# Designing a minibinder for a HigA antidote protein

The binder covers a mostly helical surface of a HigA-family addiction module antidote protein from Betaproteobacteria. This surface joins stretches near both ends of the target chain and mixes nonpolar side chains with charged ones.

Target sequence: MRHPGTILREDVLPALDISPAEFAVRMGVSPQSVTDLLLEKCALSPEMALHIAAFLKTSPESWLNMQADMDRWSAT

Starting binder, 92 residues: SPELEEGIRQALDLHDIYQGAAEAKIRQRRAARGAAAPGEEELEEEAEIREKMMRRLFRHLERDPRYSAPVIEEVREQWARVERELERARAA

The predicted pose of the binder on its target:
Amino acid sequence: MRHPGTILREDVLPALDISPAEFAVRMGVSPQSVTDLLLEKCALSPEMALHIAAFLKTSPESWLNMQADMDRWSAT
Amino acid sequence: SPELEEGIRQALDLHDIYQGAAEAKIRQRRAARGAAAPGEEELEEEAEIREKMMRRLFRHLERDPRYSAPVIEEVREQWARVERELERARAA
């Protein structure tokens, strides 16, 4: 199961050709919060999932489900 | 089976994310050009963006043994469905 931060770092942000700093500005969050997520130092919070989904115009459930699947895997 | 349904759900969540990233990039490019309708060259560039993102999605699905061949085929059909919907909207 892939960490949401890995997907953002390896595929999503490169496809958009935007930096982590620019991503943070567009979402209205701190650069450190973005960096921590991209380096997989923290879980994807529900609040961050809503920001990302609004930015990409995707379902927030897709991001939330991915994190929930990660959490179930880690708990076992 | 529950395992197949779970695998499909997980893979369709990824599909939504990758499709969304492709469309976000296309929206960025259209915003930079302004309100004019895209020409043929611009539509080809947008198709290339979608194809590149599709290849990234399937690379991840195919590398992870938890996604069975039926799951990957379902996602391929969903991607094709979205592309047909986009083509119909363009032709309308």

All structures and binding effects here are predictions from modelled interfaces, not measurements. Mutations are always in the binder, and each design is compared with the parent sequence, the best one so far.

## The first helix and its surroundings

Binder Ile17 rests against target Ser62 and Trp63, while binder Asp64 grazes target Met1. How would you rate I17M with D64W?

Neutral, most likely. Met17 keeps both partners and adds target Met66, and Trp64 meets target Arg2, though binder Arg56 loses a backbone hydrogen bond to target Asp11. Position 17 seems to accept another flexible nonpolar side chain.

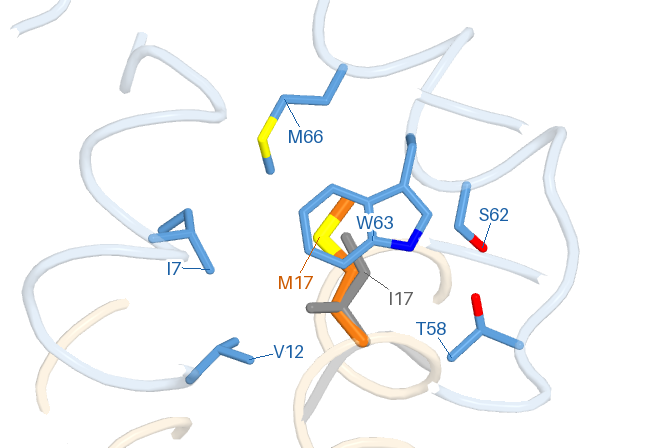
I17M near target Ser62, Trp63 and Met66, with the old side chain gray, the new one orange and target residues blue. Only one of the repeated predictions is pictured each time, with dashes for its possible hydrogen bonds; the text goes by what most predictions agree on, which may be fewer bonds.

Binder Ala69 and Glu85, in the third helix, have no lasting contact with the target. After A69P and E85A, how well does the binder bind?

Probably about as well as before. The replacements also stay clear of the target, which may explain the tolerance.

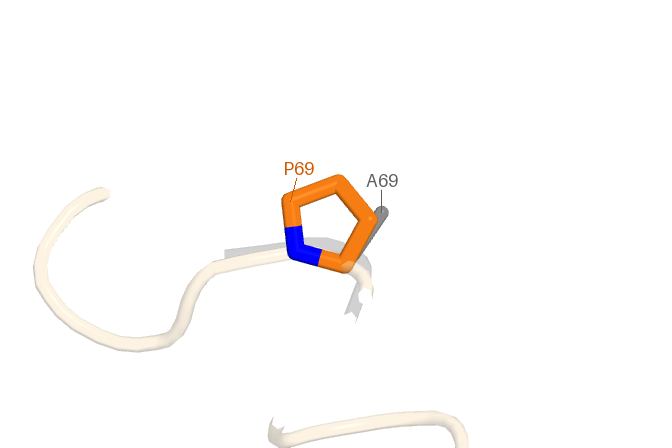
A69P, with no target residue close enough to draw.

Binder Pro2 lies off the interface, and Gly20 brushes target Leu56 and Thr58. What happens to binding with P2E and G20A?

It probably stays level. Glu2 makes no contact, and Ala20 remains marginal. Binder Leu14 gains target Ile7, perhaps offsetting binder Asp16's lost hydrogen bonds.

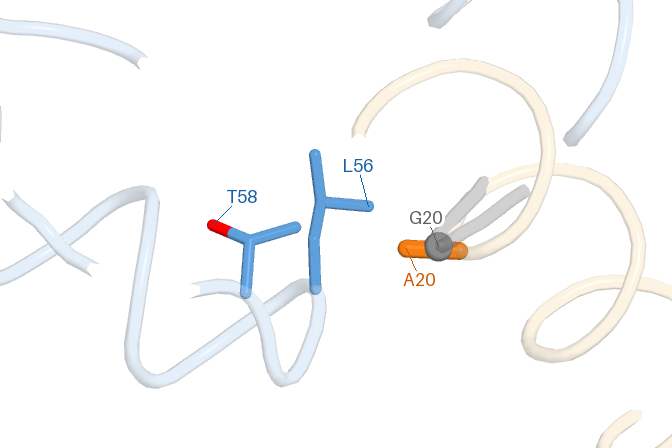
G20A beside target Leu56 and Thr58.

Binder Asp16 hydrogen-bonds to target Ser62 and the Ser59 backbone, binder Arg56 forms a salt bridge with target Asp11, and binder Arg9 has no steady partner. Is the R9N, D16E, R56Q variant likely to gain or lose affinity?

Likely neither. Glu16 preserves the hydrogen bonds, Asn9 stays free, and Gln56 touches Asp11 without the salt bridge. That bridge appears dispensable in this combination.

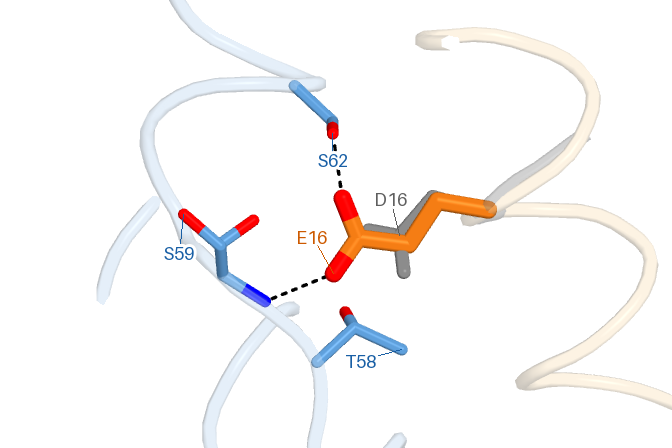
D16E with target Thr58, Ser59 and Ser62.

Binder Met53, in the second helix, lies against target Ala15, and binder Ile17 against target Ser62 and Trp63. Do I17L and M53Y push affinity up or down?

Sharply down, the prediction says. Leu17 keeps its neighbors and adds target Met66. Tyr53 hydrogen-bonds to the backbone of target Asp11, while binder Arg56 loses its own bond and packing there. The bulky ring may crowd this spot, but leucine's different branching could also matter.

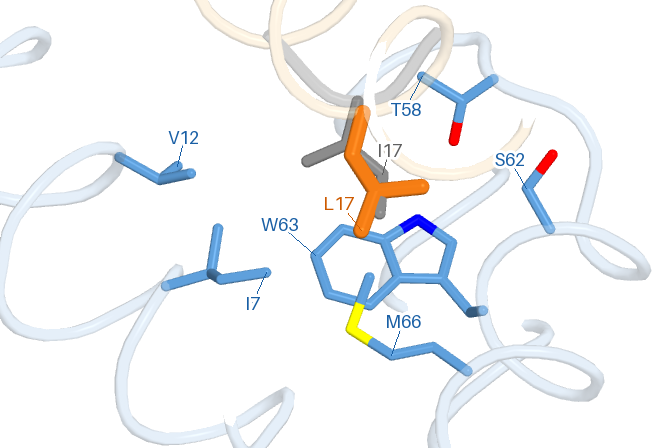
I17L among target Ser62, Trp63 and Met66.

## The two ends of the first helix

Binder Glu6 pairs with target Arg72 but sits near the like-charged Asp69, which binder Gln10 touches. How would you rate E6Y with Q10N?

Neutral, most likely. Both new residues hydrogen-bond to Asp69 and contact target Trp73. These gains may merely compensate for the lost salt bridge.

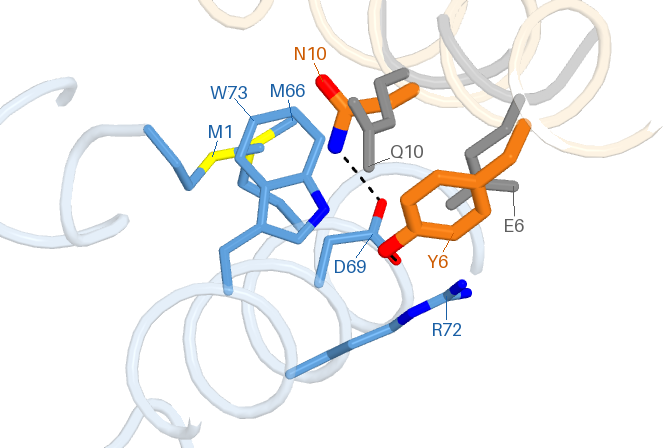
Q10N and E6Y near target Asp69, Arg72 and Trp73.

Binder Gly7 has no steady contact, and Ala24 only skims target Leu16 and Leu56. After G7R and A24R, how well does the binder bind?

Probably better than before, and this design becomes the parent sequence. Arg7 just reaches target Trp73, while Arg24 lies across target Leu16, Phe55 and Leu56. Its long hydrocarbon stem plausibly covers this nonpolar patch well enough to outweigh repulsion from target Arg26. Replacing glycine may also steady the helix, so neither mutation earns sole credit.

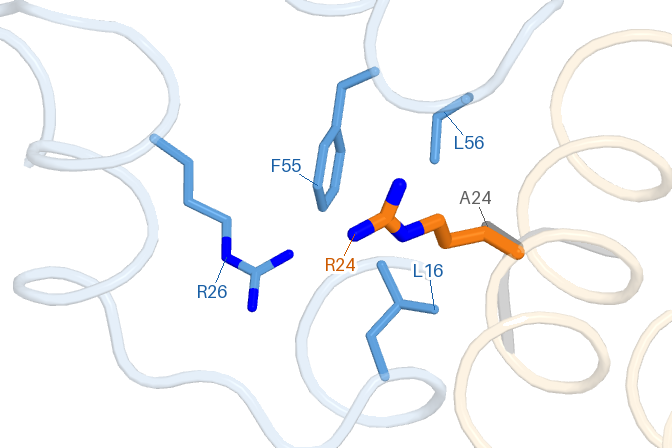
A24R with target Leu16, Arg26, Phe55 and Leu56.

## The middle of the first helix

Binder Leu14 lightly touches target Ile7 and Met66, and binder Asp16 bonds to target Ser59 and Ser62. What happens to binding with L14P and D16G?

It probably deteriorates severely. The model finds no reliable placement for the binder. Proline and glycine both destabilize helices, and glycine also removes the hydrogen-bonding side chain, so the main binding helix may be disrupted.

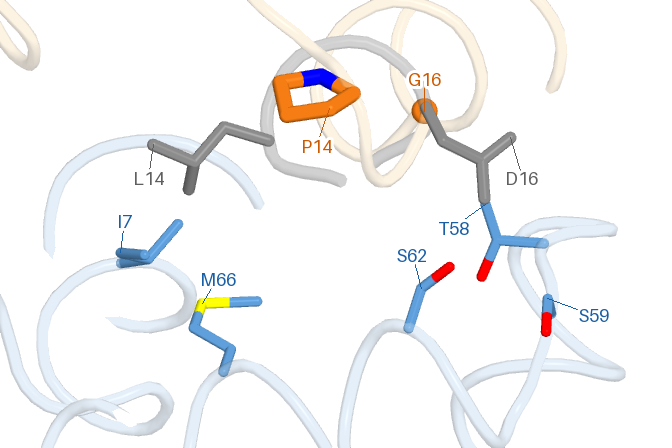
D16G and L14P near target Ile7, Ser59, Ser62 and Met66.

Binder Tyr18 lies against target Ile7 and hydrogen-bonds to target Arg2 and Asp11, while binder Glu6 pairs with target Arg72. Is the E6L, Y18D variant likely to gain or lose affinity?

Likely to lose a great deal. No trustworthy arrangement of the complex emerges. Aspartate would remove the ring's packing and put a negative charge beside Asp11, making Y18D the likelier cause.

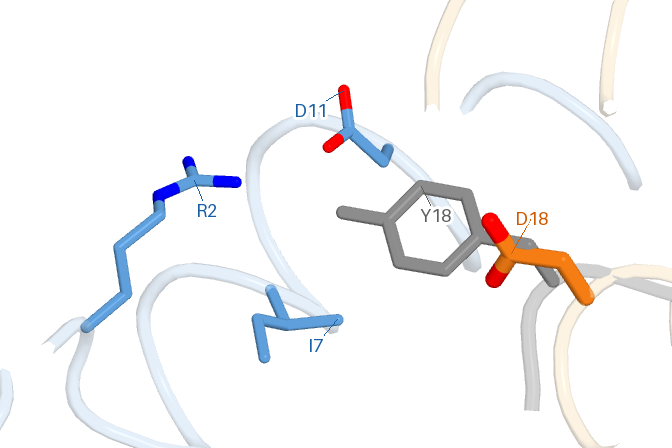
Y18D, laid onto the earlier design's pose, near target Arg2, Ile7 and Asp11.

Binder Glu6 bridges to target Arg72, and binder Asp16 nestles against target Thr58, Ser59 and Ser62. Do E6S and D16P push affinity up or down?

Far down, by prediction. Ser6 makes no lasting contact, and Pro16 only grazes Thr58 and Ser62. Lost hydrogen bonds alone seem insufficient, since the G20A design tolerates that loss. Proline probably distorts the helix as well.

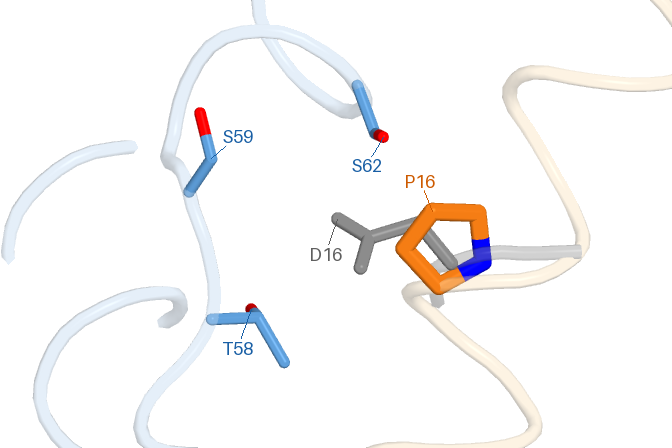
D16P beside target Thr58, Ser59 and Ser62.

## The rim of the interface

Binder Asp13 touches target Ser62 and hydrogen-bonds to Asn65, binder Arg27 leans on target Lys57, and binder Asp64 brushes target Met1. How would you rate D13Q, R27F and D64E together?

Harmful, most likely. Gln13 keeps its partners and Glu64 stays marginal, but Phe27 scarcely reaches Lys57. Binder His60 also loses its hydrogen bonds to target Arg2 and Asp11. Those losses may explain the decline, though no single mutation can be blamed.

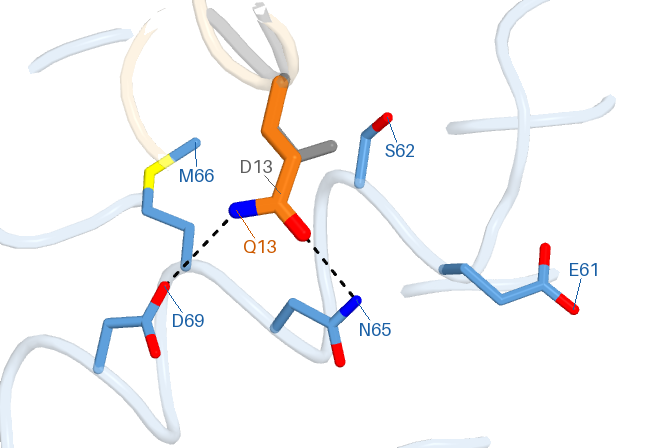
D13Q near target Ser62, Asn65 and Asp69.

Binder Glu6 and Arg9 form salt bridges with target Arg72 and Asp69, respectively, and binder Arg66 contacts target Met1. After E6D, R9Y and R66P, how well does the binder bind?

Probably less well than before. Asp6 keeps its bridge, but Tyr9 and Pro66 have no steady partners. Because Asn9 is tolerated in an earlier design, the lost loop contact or proline's rigidity may matter more than Arg9's charge.

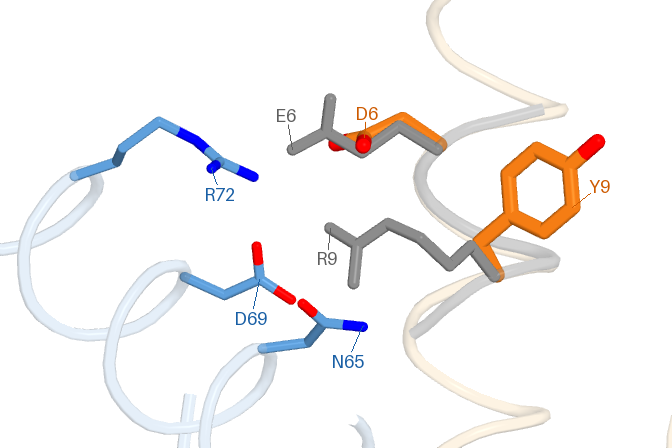
E6D and R9Y near target Asn65, Asp69 and Arg72.

Binder Lys25 lies against target Leu16, binder Gln28 skims target Leu16 and Phe55, and binder Met53 now only grazes target Asp11 and Ala15. What happens to binding with K25S, Q28M and M53L?

It probably improves, and this design becomes the parent sequence. Ser25 keeps Leu16 and hydrogen-bonds to the Ala15 backbone, Leu53 settles against Ala15, and Met28 lightly touches the patch around Phe55. Binder Arg56 gains a salt bridge to target Glu10. A closer fit around Ala15 may be responsible, although the mutations' contributions cannot be separated.

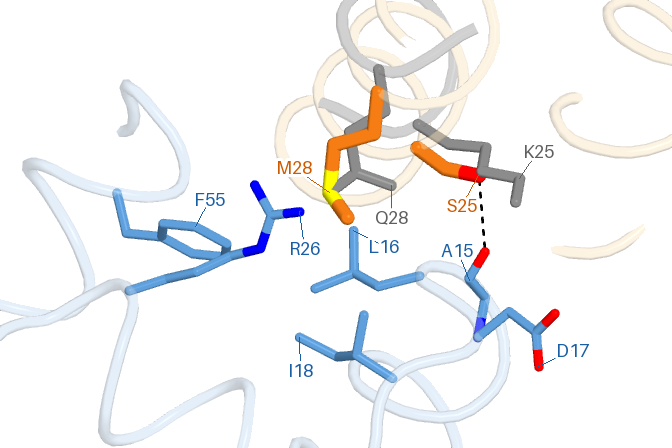
K25S and Q28M near target Ala15, Leu16, Ile18 and Phe55.

Binder Gln19, in the first helix, and Pro70 and Glu85, in the third, lack steady target contacts. Is the Q19F, P70E, E85A variant likely to gain or lose affinity?

Likely to lose affinity. None of the replacements engages the target, and the contacts offer no clear explanation. An effect on the binder's own fold is possible.

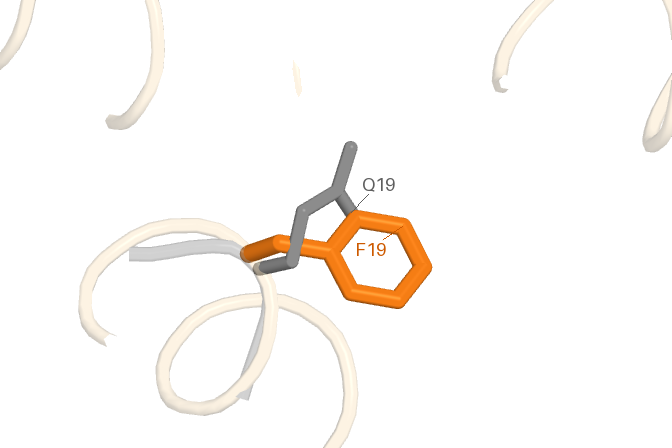
Q19F, with no target residue close enough to draw.

Binder Glu6 now merely sits near the like-charged target Asp69, while binder Lys52 and Val82 have no lasting partners. Do E6L, K52R and V82H push affinity up or down?

Neither direction, the model suggests. None of the new residues holds a target contact. This tolerance of Leu6 supports Y18D as the cause of the earlier large drop, although the parent sequence differs.

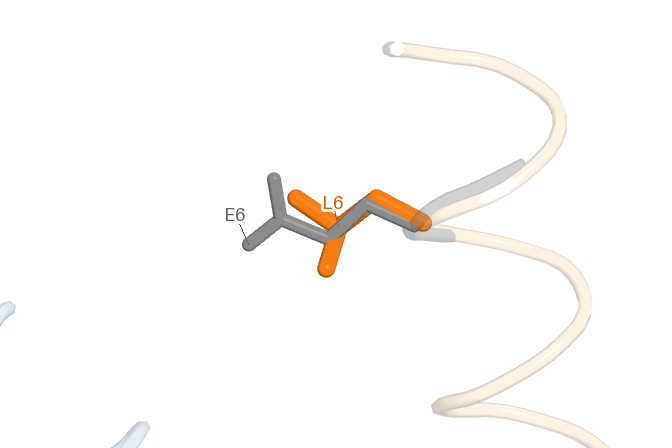
E6L, with no target residue close enough to draw.

## The nonpolar patches

Binder Ile17 contacts target Ser62, Trp63 and Met66, binder Arg24 covers target Leu16, Phe55 and Leu56, and binder Met28 brushes that patch. How would you rate I17E, R24E and M28A together?

Very harmful, most likely. The model cannot place the binder with confidence. Both glutamates would bring negative charge against nonpolar surfaces, and burying Glu17 beside Trp63 looks especially costly, though it is not tested alone.

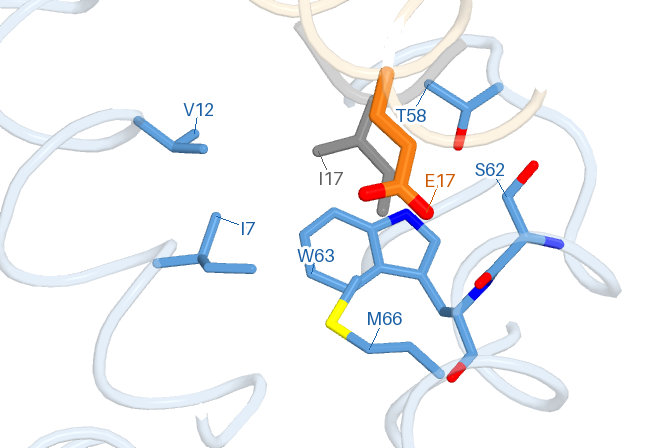
I17E, laid onto the earlier design's pose, near target Ser62, Trp63 and Met66.

## What the target wants

The best design carries G7R, A24R, K25S, Q28M and M53L. It is predicted to bind better than the starting binder, with a confidently modelled interface.

Final sequence: SPELEERIRQALDLHDIYQGAAERSIRMRRAARGAAAPGEEELEEEAEIREKLMRRLFRHLERDPRYSAPVIEEVREQWARVERELERARAA

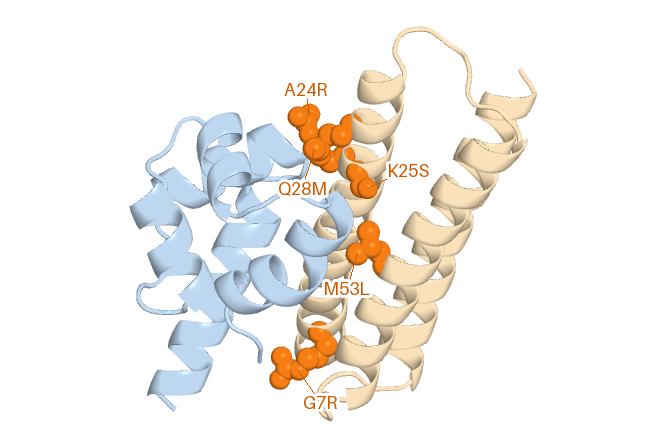
The final complex, with the target pale blue, the binder pale orange and side chains that differ from the start as orange spheres.

The predictions favor an unbroken first helix that carries most of the interface. Binder position 16 suits aspartate or glutamate facing target Ser59 and Ser62. Position 17 suits isoleucine or methionine against target Trp63 and Met66, and position 18 suits tyrosine at target Ile7 and Asp11.

The predicted gains come with arginine at binder position 24 over target Leu16, Phe55 and Leu56, serine at 25, and leucine at 53 beside target Ala15. Binder Arg56 and His60 add polar contacts around target Asp11, while position 6 accepts varied side chains.

The predictions argue against proline or glycine at binder positions 14 and 16 in the forms tried, acidic residues at 17, 18 and 24, and a bulky ring at 53. Each warning comes from a design with several mutations, so the individual blame remains an inference.